# Interface mutations in a minibinder against RimI

The target is RimI, an acetyltransferase that modifies ribosomal protein S18. The site combines one face of a helix with the N-terminal region and neighboring strands and loops.

Target sequence: MIYYKDDELVIRNMEEADGQAFVEEFTAQGWHPDIAVYQKRIQDQAEGKCVALTAEYQGQPAGSVYVYLIPHNGPFKEKGWPEIHDFSVLQKYQRKGIGGKLMDAAEQIAGLYADTVCLAVGLHDGYGAAQRMYIKRGYIPDGTGVWYQGKQCEQYETVCTVDDDLVLFLSKKLRG

Starting minibinder, 63 residues: MFNLVPIEDGLAVEITQSQIDELADLLNKYGIKPSKVAMDGDKITVYLSEEVAERFLKALEAQ

Predicted starting complex, target first:
Amino acid sequence: MIYYKDDELVIRNMEEADGQAFVEEFTAQGWHPDIAVYQKRIQDQAEGKCVALTAEYQGQPAGSVYVYLIPHNGPFKEKGWPEIHDFSVLQKYQRKGIGGKLMDAAEQIAGLYADTVCLAVGLHDGYGAAQRMYIKRGYIPDGTGVWYQGKQCEQYETVCTVDDDLVLFLSKKLRG
Amino acid sequence: MFNLVPIEDGLAVEITQSQIDELADLLNKYGIKPSKVAMDGDKITVYLSEEVAERFLKALEAQ
């Protein structure tokens, strides 16, 4: 299905071939993504657990995002709010408005599930641009502080690595 | 109009991409939460459990 289209950009459901393309492109960036993650997301979409989105720029997969019906963990699981997960745009396609269009589609779809959408964002500097974008889009922290590997950190006690699993949870009230 | 399909445990509401905002507005206005959302080609199917399906039909009549 197509959620947005212009002369250069298409936002559509993720397809099997997209996973391999993303693995190749991220590997070229020096990352080591696991094809099994993409296969799991496509399986979850087929089962109705999520909507998996691909941004296609000038015919090439350029970015992705997932909308899950139920949060995997964190403070919003009991709220019944959909979660935006694994938002990414390949480095060579950044600063072209692709991320904004992905988020527009993800938030529109999330509105089918609830009046509020949530997400987690990493805290290290590699997530700096994403942190700024979410705040500018109206996402706010929930107030539970830092979470690590799906568990709320204990003040003054938790020892953790500053890796991708060190996150802050945010939410945004959608129009309603 | 939404395409409404009765199912064993509730109601399936079939929409196109252009109807997402209309359906989302209605669901949110009446506090109706789907149990599942599925994508099949150019069609979105929003599943409502038996518990909420009657509320949805009444909300639709009020439009």

All structures and effects on binding are computed rather than measured, and each outcome reflects how a predicted interface is rated.

In the starting model, binder helix 1 lies against Q108, G111 and L112 of the target helix and reaches target M1 and Y3. Binder strands 3 and 4 cover the adjoining target surface, including M1, N13 and Y113. Each round introduces mutations into the parent sequence, the best binder so far. Mutations always refer to the binder.

## Helix 1 and the adjoining sheet

Round 1 introduces Q17K/I20V/L23Y, which is predicted to diminish binding. In the parent helix, Q17 rests on target M1 and Y3 and hydrogen-bonds to the Y3 backbone, I20 sits among target Y3, Q108 and L112, and L23 meets target L112. The variant cannot be placed reliably. Shrinking one hydrophobic side chain while enlarging its neighbor may spoil the fit, although the new charge could also contribute.

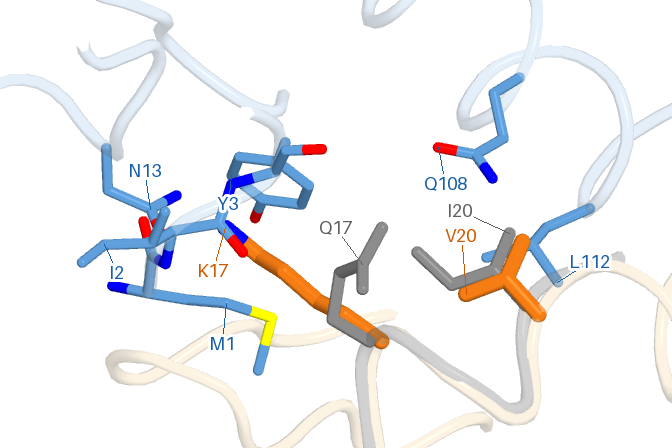
Q17K and I20V, overlaid on the parent pose, with old side chains gray, new ones orange and target residues, including M1, Y3, Q108 and L112, blue. These views use one predicted model apiece and draw its polar contacts as dashes; the description keeps to bonds found in a majority of the models.

In round 2, I20L/V37I is inferior by the score. Parent I20 contacts target L112, while V37 on binder strand 3 lies against target Y113. Both mutations preserve hydrophobicity, yet the model finds no dependable binding mode, which suggests that side-chain shape matters at one or both positions.

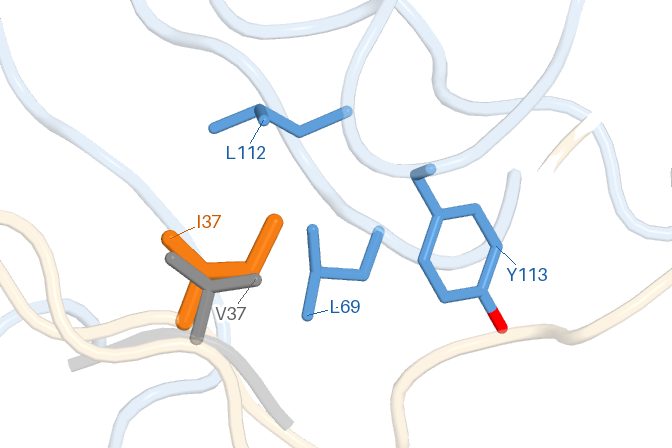
V37I with target L69, L112 and Y113.

Round 3, L27Q/P34L/I44Y, is predicted to be strongly deleterious. In the parent, helix residue L27 grazes target L112, loop residue P34 rests against it, and I44 on strand 4 contacts target M1. The variant's placement is uncertain. Losing proline may loosen the loop, and tyrosine may be too bulky beside the target N terminus.

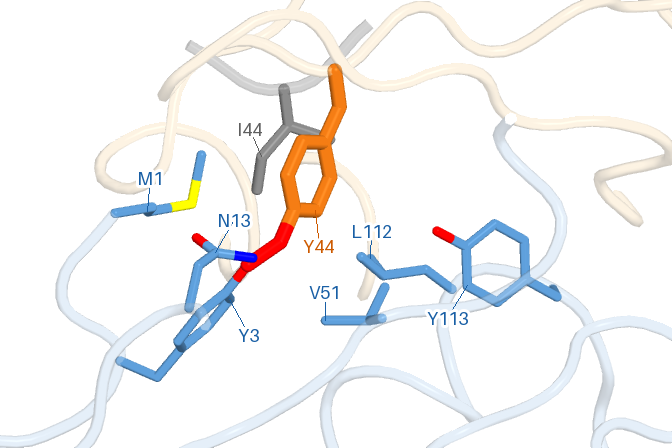
I44Y with target residues including M1, Y3 and L112.

I15D/A24S/I44W, in round 4, is far inferior by the score. Parent I15 on strand 2 lies at the margin of target L112, A24 fits against target G111 and L112, and I44 meets target M1. No reliable complex emerges. A carboxylate and a hydroxyl near leucine could be costly to bury, and the large indole may not fit.

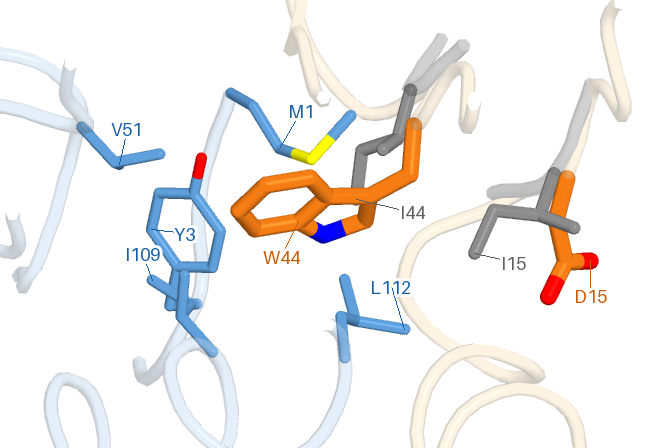
I44W and I15D, overlaid on the parent pose, with target M1, Y3, V51, I109 and L112.

Round 5 tests A24K/L27N, which is predicted to diminish binding sharply. Both parent residues face target L112, with A24 also against target G111, and the variant has no credible placement. Alanine opposite glycine lets two helices approach closely, so lysine plausibly obstructs them. Its effect cannot be separated from that of the short, polar asparagine.

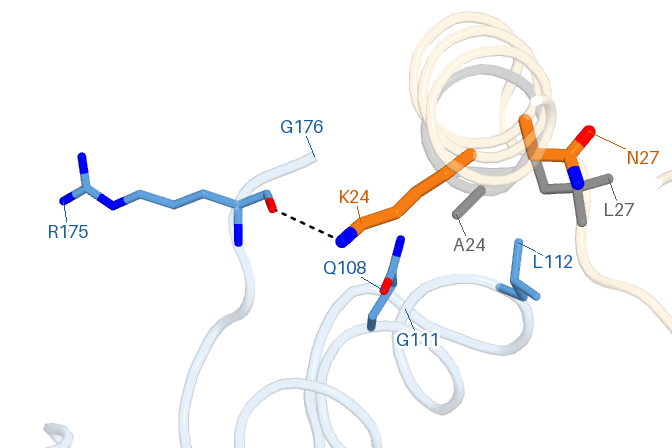
A24K and L27N with target Q108, G111, L112, R175 and G176.

## The binder loops and the target N terminus

In round 6, Q17E/K33R/P34Q is predicted to be highly deleterious. Parent Q17 bonds to the backbone of target Y3. In the loop after helix 1, K33 bonds to the backbones of target G80 and Y113, and binder P34 contacts target L112. Because the variant is not placed with confidence, the fate of these contacts is unknown. A more flexible loop and the new charge near the target N terminus are both possible causes.

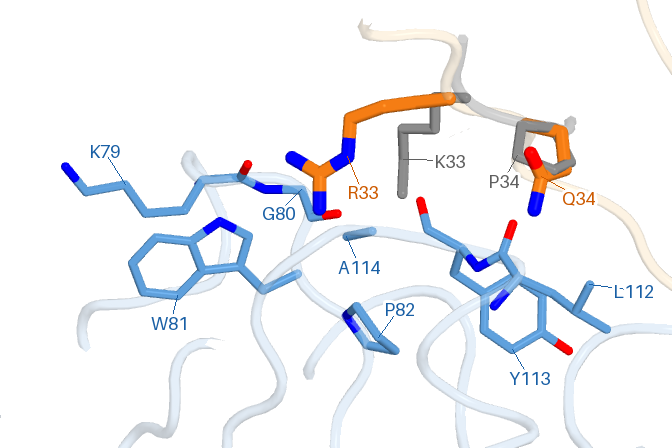
K33R and P34Q, overlaid on the parent pose, with target residues including G80, L112 and Y113.

The round 7 variant, S35G/D42S/I44T, is markedly inferior by the score. Parent S35 and D42 only brush target L69 and M1, respectively, whereas binder I44 makes fuller contact with that methionine. The new binding mode is unresolved. Threonine offers less nonpolar surface than isoleucine, and glycine may destabilize strand 3.

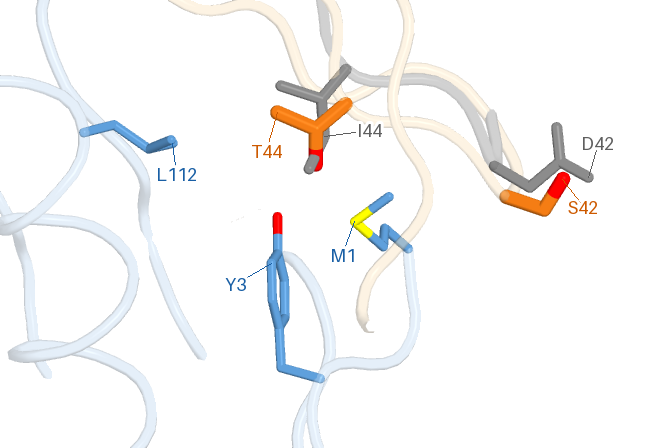
I44T and D42S with target M1, Y3 and L112.

Round 8 brings Q17M/I20M/K43F, which is predicted to be roughly neutral. Binder M17 still lies against target M1 and Y3 but lacks the backbone hydrogen bond. Binder M20 keeps target Q108 and L112 and exchanges Y3 for I109. Binder F43, like the lysine it replaces, hardly reaches target M1, and binder A24 loses contact with target G111. Flexible methionines may adapt well enough to offset these losses. The starting design remains the parent sequence.

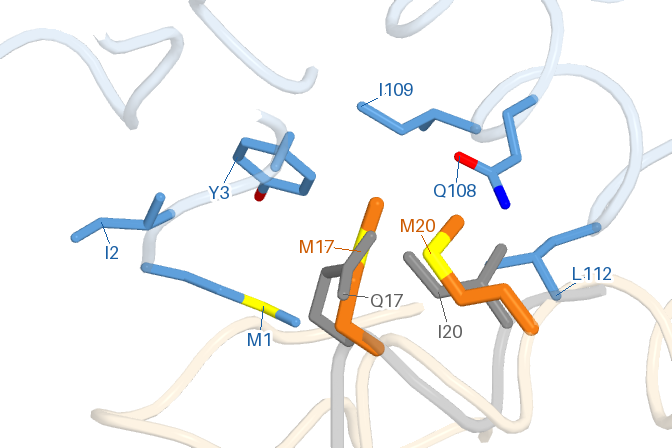
Q17M and I20M with target M1, I2, Y3, Q108, I109 and L112.

I20T/L23F/M39R is predicted to diminish binding greatly in round 9. Parent I20 and L23 both cover target L112, and M39 on strand 3 lies among target Y3, N13 and V51. The variant yields no trustworthy complex. Threonine and arginine bring polarity to largely nonpolar contacts, while phenylalanine may crowd the target helix.

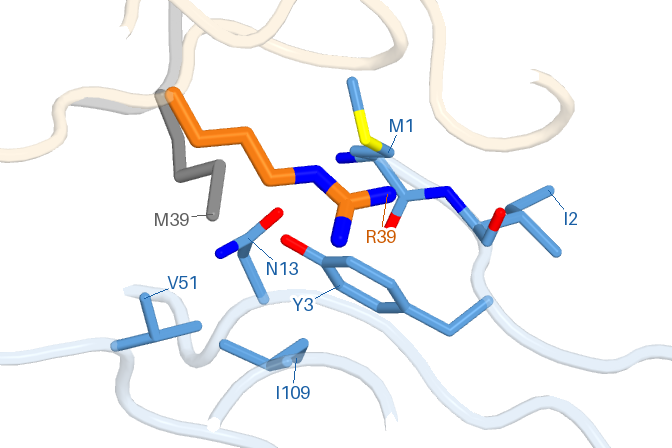
M39R, overlaid on the parent pose, with target residues including Y3, N13 and V51.

## Helix 1 and the target C terminus

Round 10 tests N3D/N28Y/D42G, which is predicted to be beneficial. Parent N28 on helix 1 hydrogen-bonds to the backbones of target G111 and D115. Tyrosine gives up those bonds and instead lies against target D115, R175 and G176. Binder position 3 has no persistent target contact before or after, and position 42 remains marginal to target M1. The broader tyrosine contact could explain the gain, but no mutation is isolated. All three enter the parent sequence.

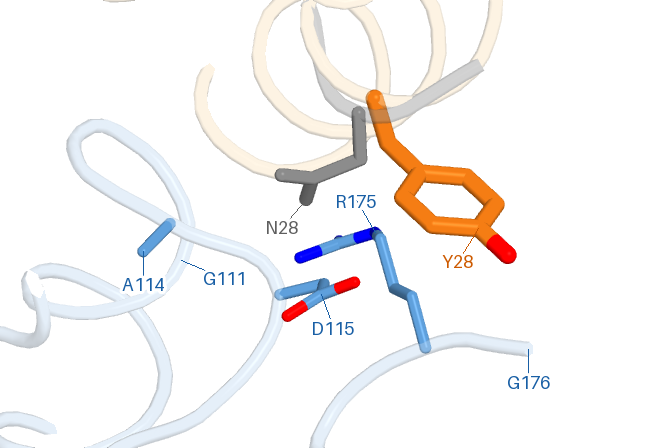
N28Y with target G111, A114, D115, R175 and G176.

In round 11, T16L/A24D is far inferior to this new parent by the score. Binder T16 is a loop residue without stable target contacts, whereas A24 sits against target G111 and L112. The variant cannot be positioned reliably. Aspartate is the likelier cause: serine, lysine and aspartate at position 24 all accompany large losses, consistent with a need for a small, nonpolar residue.

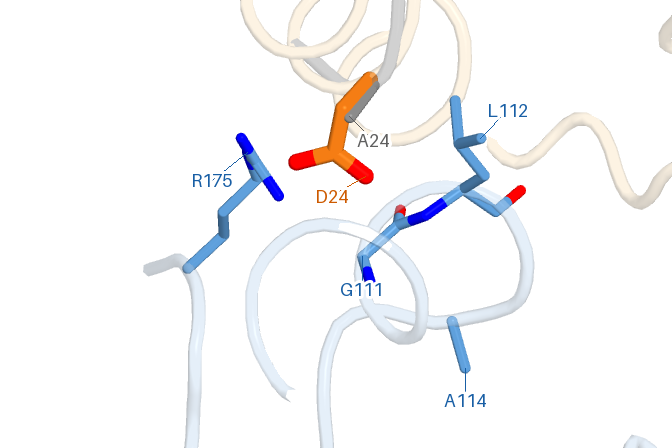
A24D, overlaid on the parent pose, with target G111, L112, A114 and R175.

Round 12, I20K/D25E, is predicted to be severely deleterious. Parent I20 lies among target Y3, Q108 and L112, and binder D25 forms a salt bridge with target R175. The variant's contacts cannot be assigned with confidence. Since glutamate preserves the charge needed for the bridge, burial of lysine is the more plausible explanation.

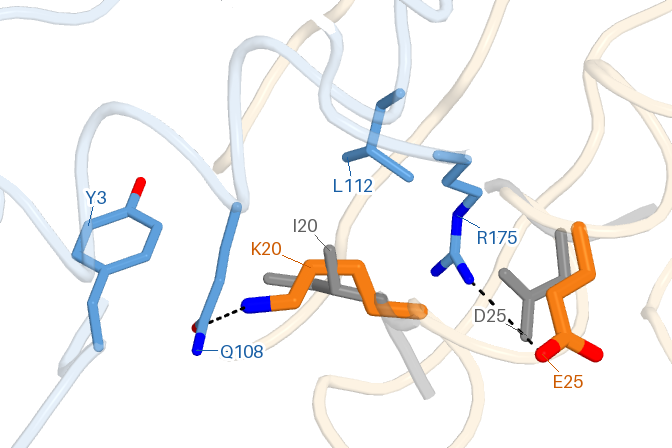
I20K and D25E with target Y3, Q108, L112 and R175.

Round 13 introduces Y28N/I44L, which is predicted to boost binding greatly. The restored N28 contacts only target R175, giving up the tyrosine's contacts with target D115 and G176 without recovering its original hydrogen bonds. Binder L44 keeps target M1 and also reaches L112. Elsewhere, binder I15 gains target L112, binder V37 gains target L69 and L112, and binder M39 loses target V51.

Leucine branches farther from the backbone than isoleucine and may help the sheet settle around target L112 in a way that aromatic residues and threonine do not. The reversion may also contribute. The parent sequence now carries N3D/D42G/I44L.

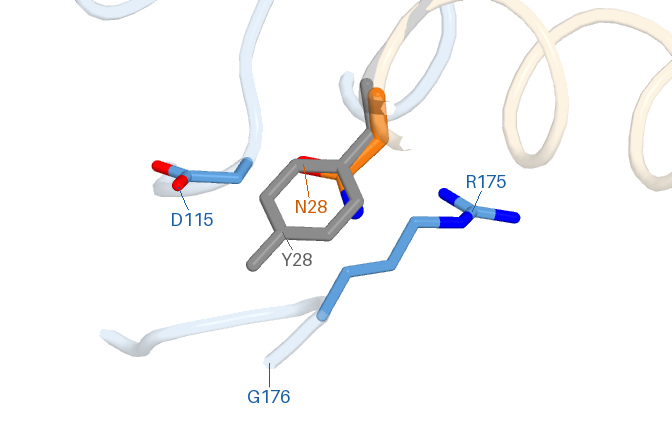
Y28N with target D115, R175 and G176.

## The target helix and its flanks

I20Y/V37I, in round 14, is substantially inferior by the score, and the binder shifts on the target. Binder Y20 keeps target Q108 and L112 and bonds to the Q108 backbone, but loses target Y3. Binder I37 retains target L112 and Y113 but loses L69. New contacts link binder Q17, A24 and N28 to target Q108, R175 and A114, respectively. However, binder I15 leaves target L112, binder Q17 no longer rests on target Y3, and binder D21 loses its hydrogen bond to target Q108. The bulky ring may displace the binder at a cost that the new contacts do not repay.

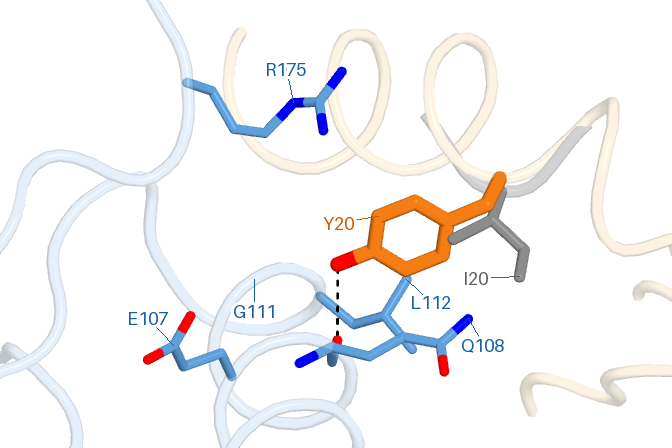
I20Y, with the parent overlaid on the new pose, beside target E107, Q108, G111, L112 and R175.

In round 15, K33S/M39R is predicted to be strongly deleterious. Parent K33 lies against target G80 and Y113 and bonds to their backbones, while binder M39 contacts target N13 and Q45. No convincing placement is found. Serine is probably too short to make the lysine's bonds, and M39R again accompanies a large loss, though never tested alone.

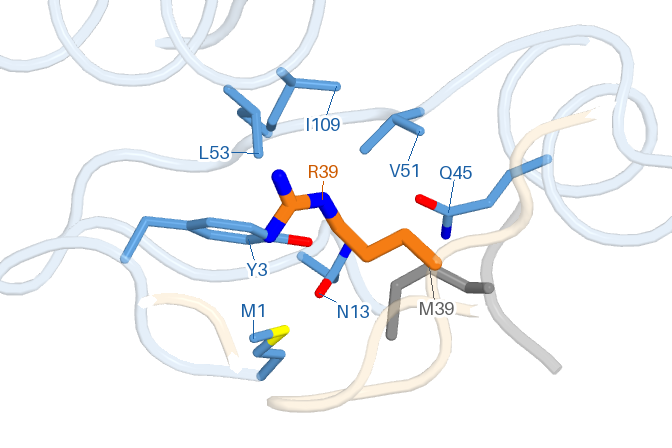
M39R, overlaid on the parent pose, with target residues including Y3, N13, Q45 and V51.

The round 16 pair, L23Y/P34E, is predicted to diminish binding sharply. Parent L23 meets target L112, and binder P34 now rests on target Y113. The variant's orientation is uncertain. As in earlier rounds, an aromatic ring at binder position 23 may be too large, or the loop may depend on proline's rigidity.

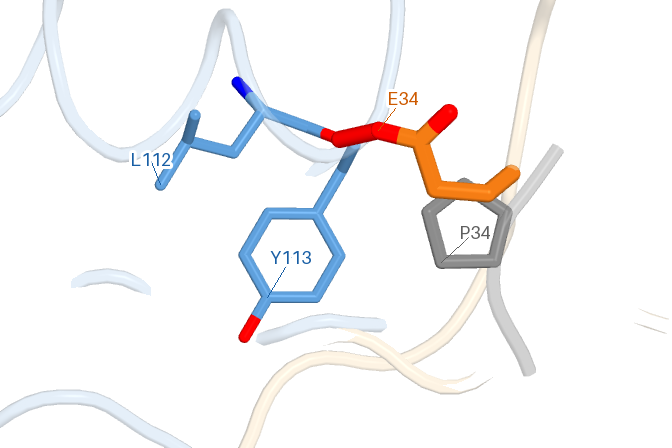
P34E with target L112 and Y113.

Round 17 tests I7T/Q17H/L27R, which is superior by the score. Binder H17 preserves the glutamine's contacts with target M1 and Y3, including the backbone bond, and adds a hydrogen bond to target Q108. Where binder L27 only grazes target L112, R27 lies along target L112, Y113 and A114 and bonds to the backbones of G111 and A114. Binder position 7 still has no stable target contact. Binder K33 no longer packs against target G80 and Y113, and binder V37 loses target L69.

Unlike the shorter glutamine and asparagine tried at position 27, arginine may be long enough both to cover nonpolar surface and to reach carbonyls at the end of the target helix. Its contribution is not separated from those of the other mutations, and all three are retained.

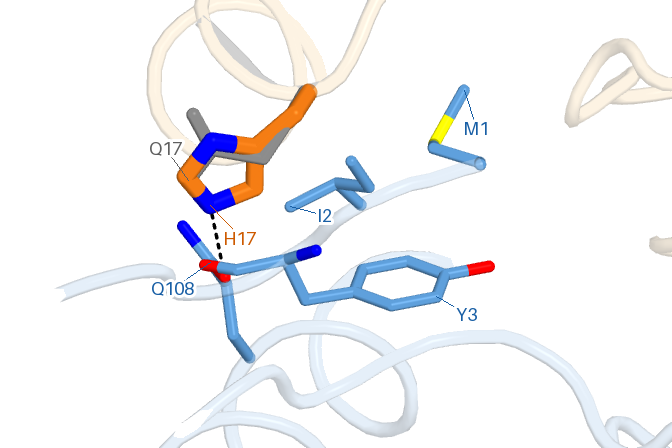
Q17H with target M1, I2, Y3 and Q108.

## The interface as a whole

The best design is the round 17 variant, which carries N3D/I7T/Q17H/L27R/D42G/I44L. It is far superior to the starting design by the score, and its interface is predicted with confidence.

Final sequence: MFDLVPTEDGLAVEITHSQIDELADLRNKYGIKPSKVAMDGGKLTVYLSEEVAERFLKALEAQ

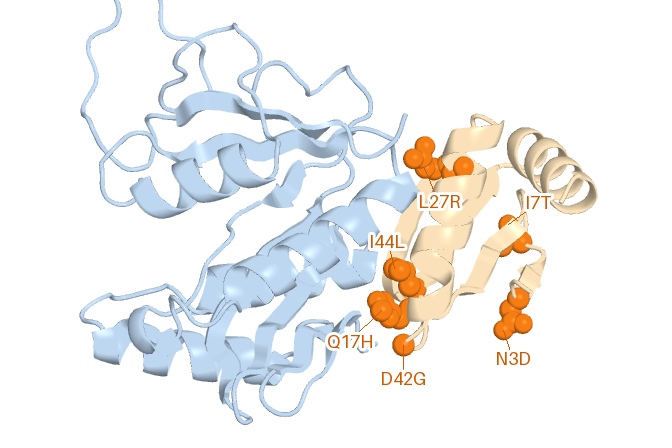
The final complex, with the target pale blue, the binder pale orange and side chains that differ from the start as orange spheres.

The predictions favor an aliphatic enclosure around target L112, built from binder I15, I20, L23, A24, V37, L44 and V46. They point to alanine at position 24, leucine at 23 and 44, valine at 37, and isoleucine at 20, where methionine also appears tolerable. Binder M39 extends the interface toward target N13 and Q45.

Around this center, the predictions favor polar side chains with enough reach to form specific bonds. Binder H17 engages the target Y3 backbone and Q108, binder R27 engages the end of the target helix, and binder D21 and D25 pair with target R175.

Because every round combines mutations, the preference at any one position is an inference. With that limit, the predictions argue against polar or charged residues at binder positions 15, 20 and 24, aromatic rings at 20, 23 and 44, threonine at 44, arginine at 39, and replacement of P34.